# A helical minibinder against a 3D domain-containing protein from Bacillales

Target sequence: MQLNEQRELNKRLRAEIKRLEAKQWRDFTATAYTADCPEGCTGITKTGVDVRNQTHVNGRRVVATDPAVIPLGTVIEIRFADGRLERAIALDTGGAIRGNIIDYLVSDNATAVQFGRQRVKIRIIGEAK

Starting binder, 63 residues: FFEDLSLEEREELMASDDVNDTIEALMEAYYARGGDPDDDDAAFIAAVGFAMDYREYMRYLRR

Computed backbone of the complex, before any changes:
Amino acid sequence: MQLNEQRELNKRLRAEIKRLEAKQWRDFTATAYTADCPEGCTGITKTGVDVRNQTHVNGRRVVATDPAVIPLGTVIEIRFADGRLERAIALDTGGAIRGNIIDYLVSDNATAVQFGRQRVKIRIIGEAK
Amino acid sequence: FFEDLSLEEREELMASDDVNDTIEALMEAYYARGGDPDDDDAAFIAAVGFAMDYREYMRYLRR
């Protein structure tokens, strides 16, 4: 490979990395919920996770997603406005959770109220399929 | 990876209706085999997929 060809390849690779990084982070709206969620909750998600006493599965926070946008079994990373990062797992759904919306599982209603409705960035770490 | 589970470990997985217990047991097996807890996303995704397939099968049997 000639020196000029290596320089063009490096330029193309840097551009591709930049495109992939831009595609990586997507704008979502995040709300919060507790185990008494309004979508016919029994404290057990559609995927069979008991969320009555826990908000995390192996250190990943449980979230509800629109499975057409983020499939069930998908590990995501949430970036909050302050730059904080958190791993999450899409293990729940809800009737109001459609499009680029996630519902962030928390342990009590006071935390859910403080969480509110906020904009976050989401990237997909990997899908179970 | 998960094919290496002992008969005892598989029975533990079958004893629970909570998918979280299945996932945690699979992750514990992964760590016991030297899996890296700081780089375990791929293993976790596989454990989630396995647990979800098992639950779907059980739901089919309960029709």

The site on this 3D domain-containing protein combined strand residues, including Gly73, Val75, Arg87, Ile89 and Ile125, with loops carrying Gly48, Val49, Gln54, Val57, Asn58 and Arg60. The binder's helix 2 lay along the loops, while its helix 3 crossed the strands and reached the loops as well.

All structures and binding outcomes here were computational estimates, and none was measured. Each mutant was built on the best design so far and compared with it.

## The two helices and the adjoining loop

The first mutant, p.Val19Pro/p.Met27Phe, was predicted to bind far worse. In helix 2, Val19 had packed against target Gly48 and Val49 and made a backbone hydrogen bond with Gly48, while Met27 had rested on target Asn58. No reliable binding arrangement emerged. Proline lacks a backbone NH and phenylalanine is stiffer than methionine, so either could have disturbed the fit.

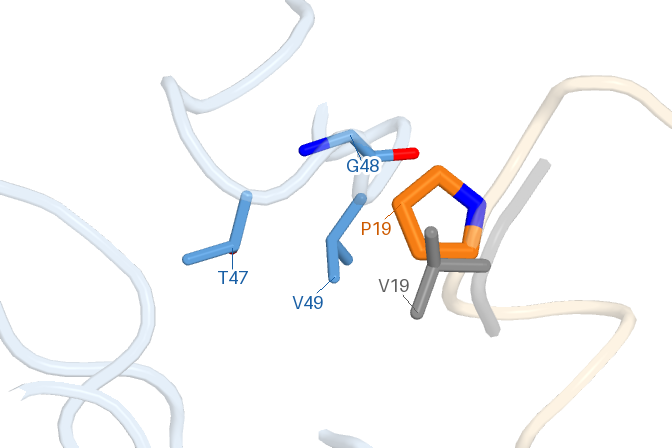
The p.Val19Pro replacement is laid onto the earlier pose near target Thr47, Gly48 and Val49, with the old side chain gray, the new one orange and target residues blue. In every panel, a dashed line is a polar contact in that particular model; the text counts only contacts that most of the models share.

With p.Arg55Gln, predicted affinity stayed about level. Arg55, in helix 3, had leaned on target Gly48, whereas the shorter, neutral glutamine made no steady contact. That contact apparently contributed little, and the starting design was retained.

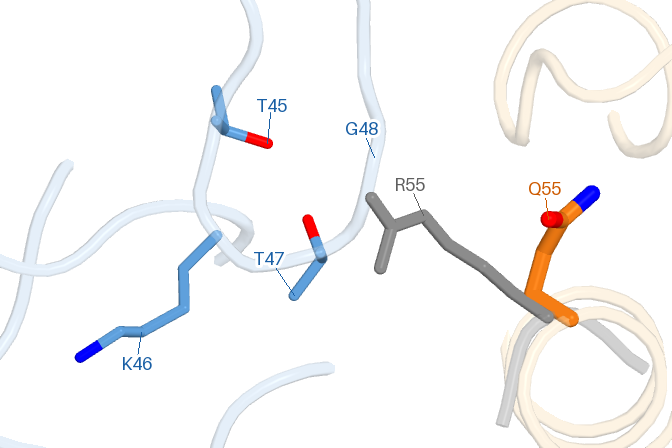
The p.Arg55Gln replacement is shown with target Thr45, Lys46, Thr47 and Gly48.

The mutant p.Asp41Glu/p.Phe44Tyr came out far behind in the prediction. In helix 3, Asp41 had formed salt bridges with target Arg60 and Arg87 and touched Ile125. Phe44 had sat among target Val57, Asn58, Arg60, Val75 and Ile89. Both replacements looked conservative, yet the complex could not be modelled with confidence. A longer acid might have misplaced the charge, or the added hydroxyl might have crowded a largely nonpolar patch.

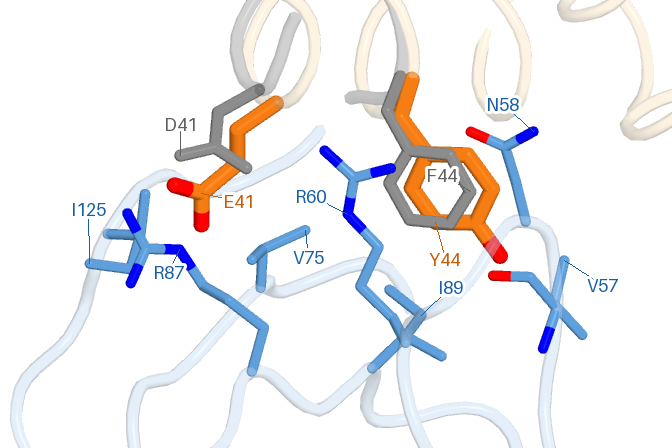
Both p.Asp41Glu and p.Phe44Tyr are laid onto the earlier pose among target Val57, Asn58, Arg60, Val75, Arg87, Ile89 and Ile125.

Next, p.Ile23Phe/p.Met27Tyr was inferior by the score. These helix 2 residues, a turn apart, had packed on target Val57 and Asn58 respectively. The mutant's placement was uncertain, so its contacts could not show whether one new ring or the pair was responsible.

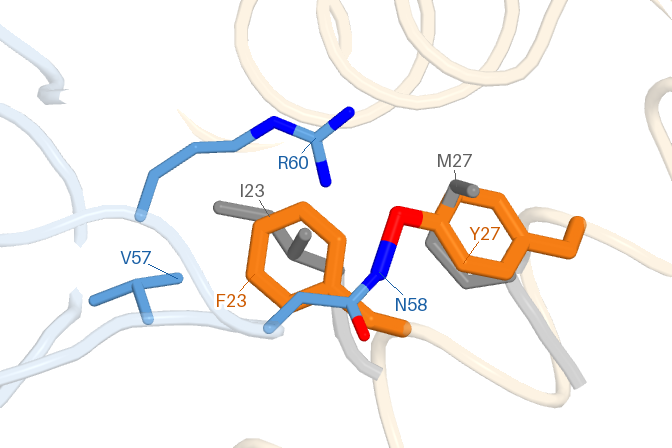
The p.Ile23Phe and p.Met27Tyr replacements appear beside target Val57, Asn58 and Arg60.

Predicted affinity fell with p.Ile45Lys/p.Arg55His. Ile45 had covered target Val75, Gly126 and Ala128, and Arg55 had touched Gly48. No dependable pose was found. Lysine brought a charge to a nonpolar surface, making it the likelier cause given that position 55 had tolerated glutamine, although histidine was never tested alone.

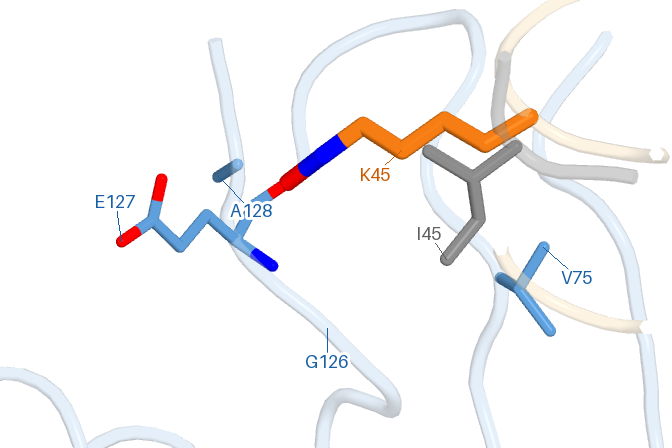
The p.Ile45Lys replacement is shown with target Val75, Gly126, Glu127 and Ala128.

The combination p.Ile23Met/p.Asp41Phe was far inferior by the score. Methionine kept a hydrophobic side chain where Ile23 had met target Val57, but phenylalanine could not reproduce the salt bridges from Asp41 to target Arg60 and Arg87. Losing them plausibly explained the poorly defined complex, though the two effects were not separated.

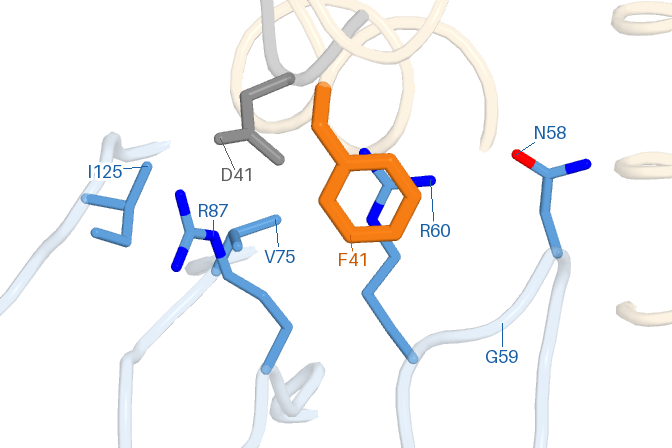
The p.Asp41Phe replacement is laid onto the earlier pose near target Arg60, Val75, Arg87 and Ile125.

For p.Asp18Leu/p.Asp41Glu, predicted affinity dropped steeply. Asp18, in the loop before helix 2, had hydrogen-bonded to the backbone of target Asp50 while sitting close to its like charge. Leucine removed both the possible repulsion and the side chain's capacity for that bond, and glutamate again lengthened the acid facing the target arginines. With no convincing pose, neither replacement could be singled out.

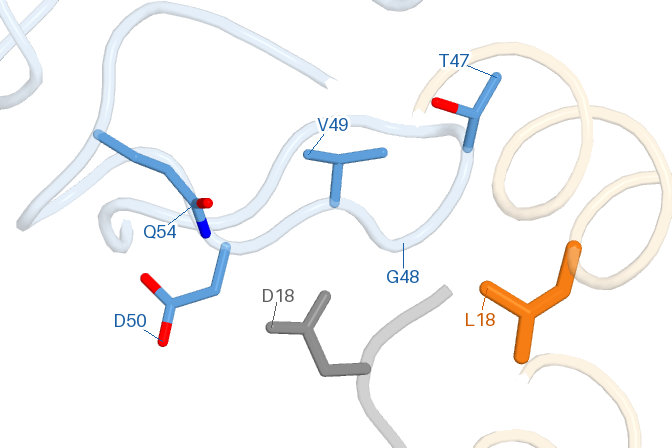
The p.Asp18Leu replacement is laid onto the earlier pose beside target Gly48, Val49, Asp50 and Gln54.

On its own, p.Met27Asn was predicted to bind far worse. The packing of Met27 on target Asn58 gave way to an unresolved interface. Asparagine is short, polar and a poor helix former. Together with the phenylalanine and tyrosine mutants, this suggested that a long, flexible, nonpolar side chain suited the position.

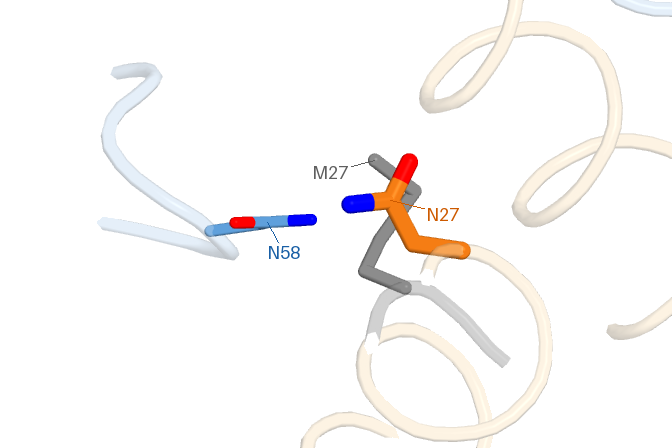
The p.Met27Asn replacement is shown next to target Asn58.

The prediction put p.Asn20Leu/p.Phe44Tyr far behind. Asn20, in helix 2, had hydrogen-bonded to target Gln54 and packed against Gln54 and Val57. Leucine had no polar group for that bond, while tyrosine again added a hydroxyl to the ring facing target Val75 and Ile89. Either might have accounted for the lack of a reliable pose.

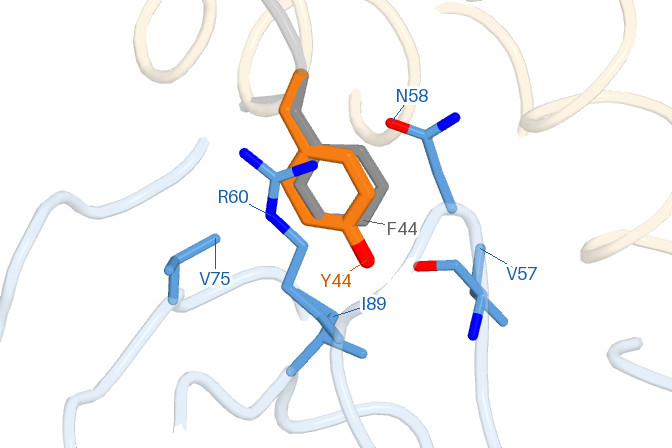
The p.Phe44Tyr replacement is laid onto the earlier pose among target Val57, Asn58, Arg60, Val75 and Ile89.

## The target loops from Thr47 to Asn58

The single replacement p.Ala51Trp was predicted to bind better. Ala51, in helix 3, had made no steady target contact, but tryptophan reached target Thr47, Gly48 and Val49. Glycine leaves its backbone exposed, which probably gave the broad indole ring a surface to lie on.

Helix 2 contacts shifted too. Binder Val19 gained packing on target Val57, and Asn20 gained a hydrogen bond to the backbone of target Asn58. Binder Asp18 lost both its bond to Asp50 and its closeness to that like charge, and Val19 lost its backbone bond with Gly48. This mutant became the best design so far.

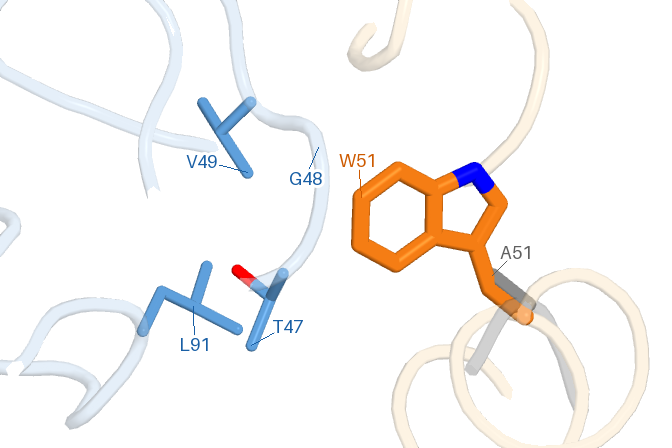
The p.Ala51Trp replacement is shown with target Thr47, Gly48, Val49 and Leu91.

In that background, p.Asn20Leu lowered predicted affinity sharply. Asn20 had been hydrogen-bonding to both target Gln54 and the Asn58 backbone, and with leucine the binder could not be placed confidently. Because the two side chains are similar in size, the loss pointed to the polar amide as the feature that mattered.

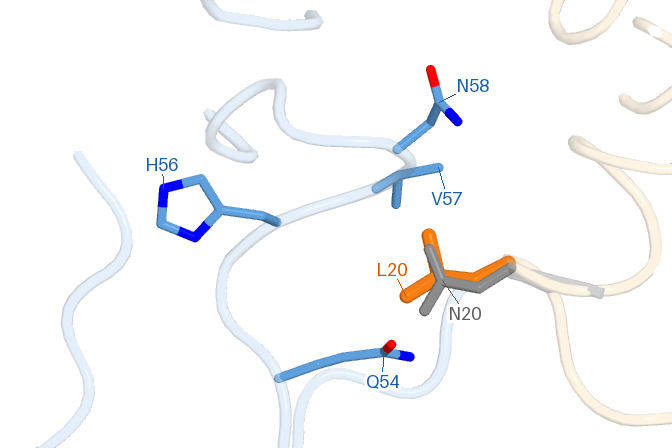
The p.Asn20Leu replacement is laid onto the earlier pose near target Gln54, His56, Val57 and Asn58.

## The binder's N-terminus and the edges of the site

The mutant p.Phe1Met/p.Ser6Thr came out ahead in the prediction. Neither loop position made steady contact with the target before or after. Elsewhere, binder Met52 gained packing on target Thr47, while Val19 lost its contact with target Val49. These small shifts did not clearly explain the gain. Both replacements were carried forward with Trp51.

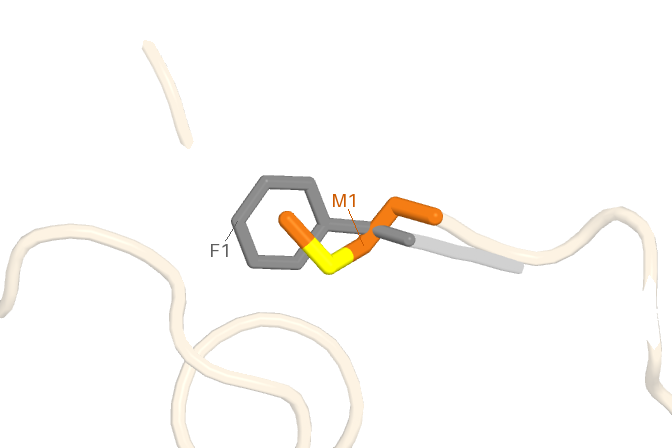
The p.Phe1Met replacement is shown with no target residue close enough to be drawn.

With p.Asp40Ile, the design was inferior by the score. Asp40, in helix 3, had formed a salt bridge with target Arg60, which isoleucine only grazed. The arginine appeared to be better served by a negative charge than by a nonpolar neighbor.

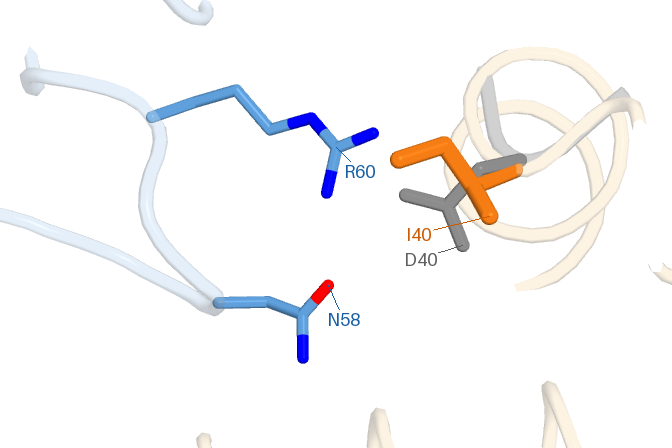
The p.Asp40Ile replacement appears beside target Asn58 and Arg60.

Predicted binding was far worse for p.Val19Leu/p.Gly49Ser. Binder Val19 had packed on target Val57, but leucine instead met target Leu9 and Leu13, outside the original site. Binder Gly49, in helix 3, had brushed target Ala128, whereas serine made no steady contact. Binder Ile45 also lost Ala128, and Met52 lost Thr47 and Gly73. The binder seemed to have moved, perhaps because one of the larger side chains no longer fitted.

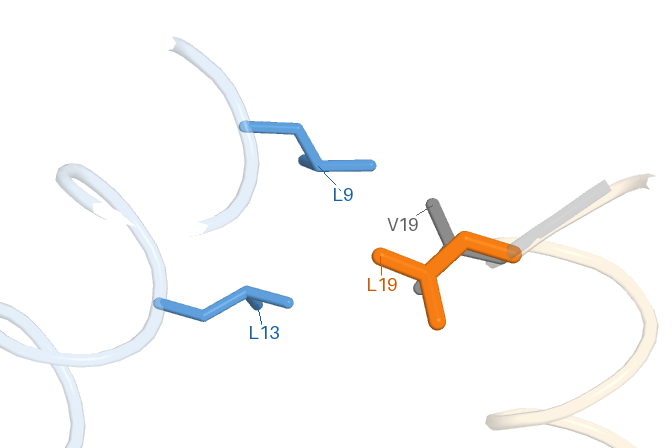
The p.Val19Leu replacement is shown near target Leu9 and Leu13, with the old binder laid onto the new pose.

## Around target Val57, Arg60 and Gly48

The pair p.Asn20Tyr/p.Asp41Glu was far inferior by the score. A bulky ring displaced the amide that had bonded to target Gln54 and Asn58, and a longer acid displaced the aspartate bridging target Arg60 and Arg87. No trustworthy pose remained. Tyrosine can hydrogen-bond and glutamate can form salt bridges, but their extra reach may have put those groups in the wrong places.

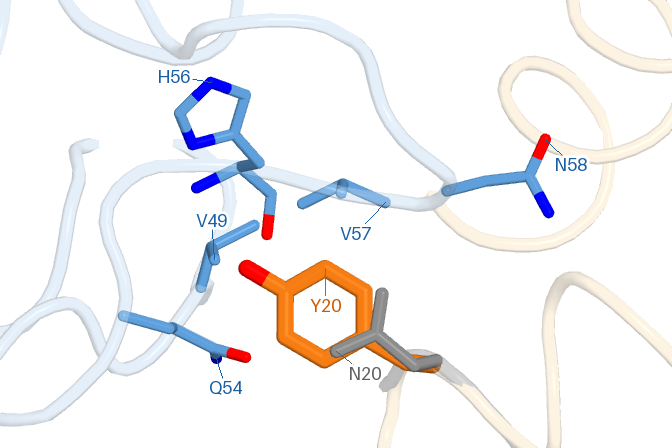
The p.Asn20Tyr replacement is laid onto the earlier pose near target Val49, Gln54, His56, Val57 and Asn58.

A large fall in predicted affinity followed p.Asp40Asn/p.Gly49Pro. Asparagine removed the charge that had paired with target Arg60. Proline, where binder Gly49 had lightly touched target Ala128, risked kinking helix 3 between its contact residues. The modelled complex was too uncertain to distinguish these explanations.

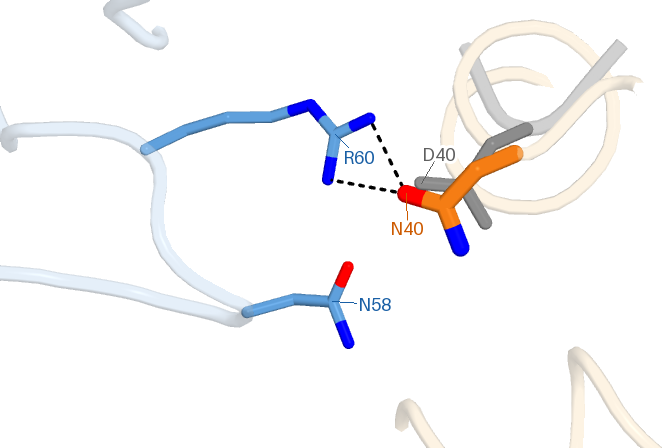
The p.Asp40Asn replacement is shown with target Asn58 and Arg60.

The mutant p.Ile23Phe/p.Arg55Gln was superior by the score. Phe23 packed on target Val57 as isoleucine had, while Gln55 only skimmed target Thr47 and Gly48, in place of arginine's packing on Gly48. Binder Val19 regained target Val49, Val48 picked up packing on target Gly73 and Ile89, and Trp51 lost its packing on Thr47.

Glutamine alone had made little difference in the starting design, so the broader ring against Val57 was a plausible contributor, but it was never isolated. The result also hinted that Tyr27 had been the liability in the earlier Phe23 mutant, although the background differed. Both replacements joined the best design so far.

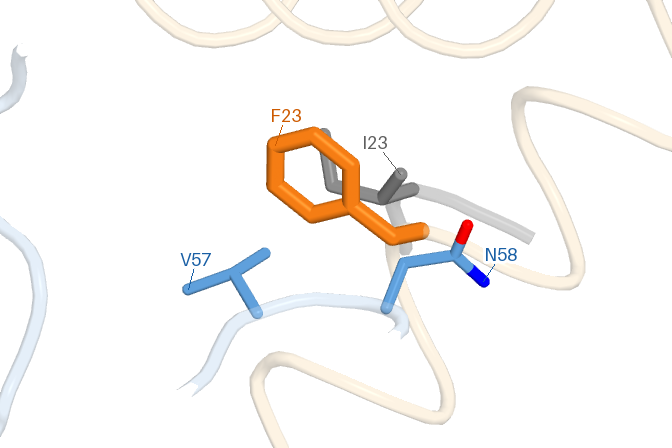
The p.Ile23Phe replacement is shown beside target Val57 and Asn58.

The replacement p.Trp51Tyr came out far behind in the prediction. Trp51 had been packing on target Gly48 and Val49 and hydrogen-bonding to the Thr47 backbone, and tyrosine yielded no well-defined complex. Its smaller ring and differently placed donor probably could not do both jobs. Since alanine had allowed a pose in the starting design, a poorly fitting ring may also have been disruptive in itself.

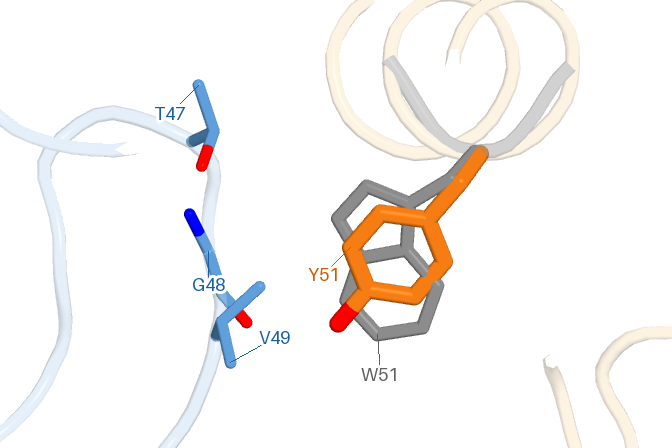
The p.Trp51Tyr replacement is laid onto the earlier pose near target Thr47, Gly48 and Val49.

For p.Asn20Gly/p.Phe44His, binding was predicted to be far worse. Glycine removed the side chain at the position bonded to target Gln54 and Asn58. Histidine put a smaller, more polar ring where Phe44 had met target Val57, Val75 and Ile89. The binder had no credible placement, and either loss could have been responsible.

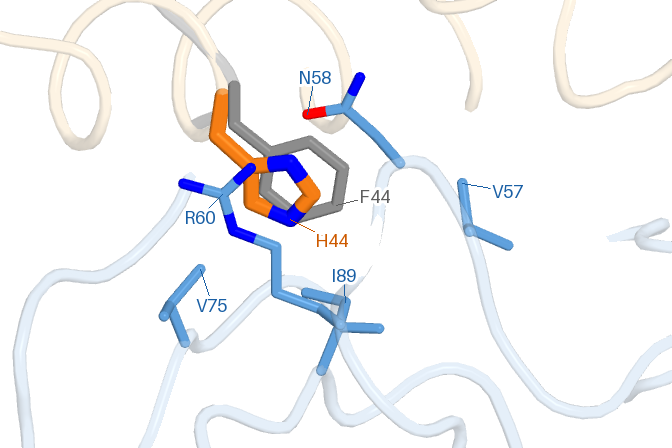
The p.Phe44His replacement is laid onto the earlier pose among target Val57, Asn58, Arg60, Val75 and Ile89.

## The whole interface

The best design overall carried p.Phe1Met/p.Ser6Thr/p.Ile23Phe/p.Ala51Trp/p.Arg55Gln. It was predicted to bind far better than the starting design, and its interface was modelled with confidence.

Final binder: MFEDLTLEEREELMASDDVNDTFEALMEAYYARGGDPDDDDAAFIAAVGFWMDYQEYMRYLRR

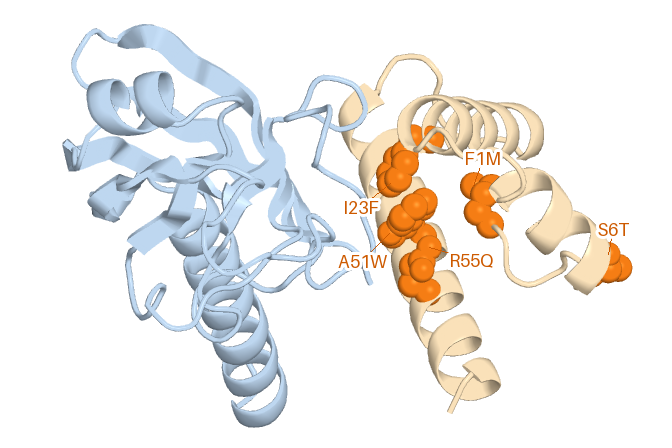
The final complex is shown with the target pale blue, the binder pale orange and the side chains that differ from the start as orange spheres.

The predictions favored a hydrophobic face on binder helix 3. Phe44, Ile45, Val48 and Met52 together covered target Leu72, Gly73, Val75, Ile89 and Ala128, and Trp51 extended that face onto the loop from Thr47 to Val49. Beside it, they favored aspartates at positions 40 and 41, facing target Arg60 and, for Asp41, Arg87. On helix 2, they favored the compact amide of Asn20 against target Gln54 and Asn58, flanked by nonpolar Val19, Phe23 and Met27. Position 55 did not need its positive charge, and the contacts left the benefit of Met1 and Thr6 unexplained.

Single replacements gave the clearest predicted warnings, against leucine at 20, asparagine at 27, isoleucine at 40 and tyrosine at 51. Paired replacements argued more tentatively against lengthening or removing the acid at 41, adding polarity or charge at 44 or 45, enlarging residues 19 or 49, and putting proline in either helix.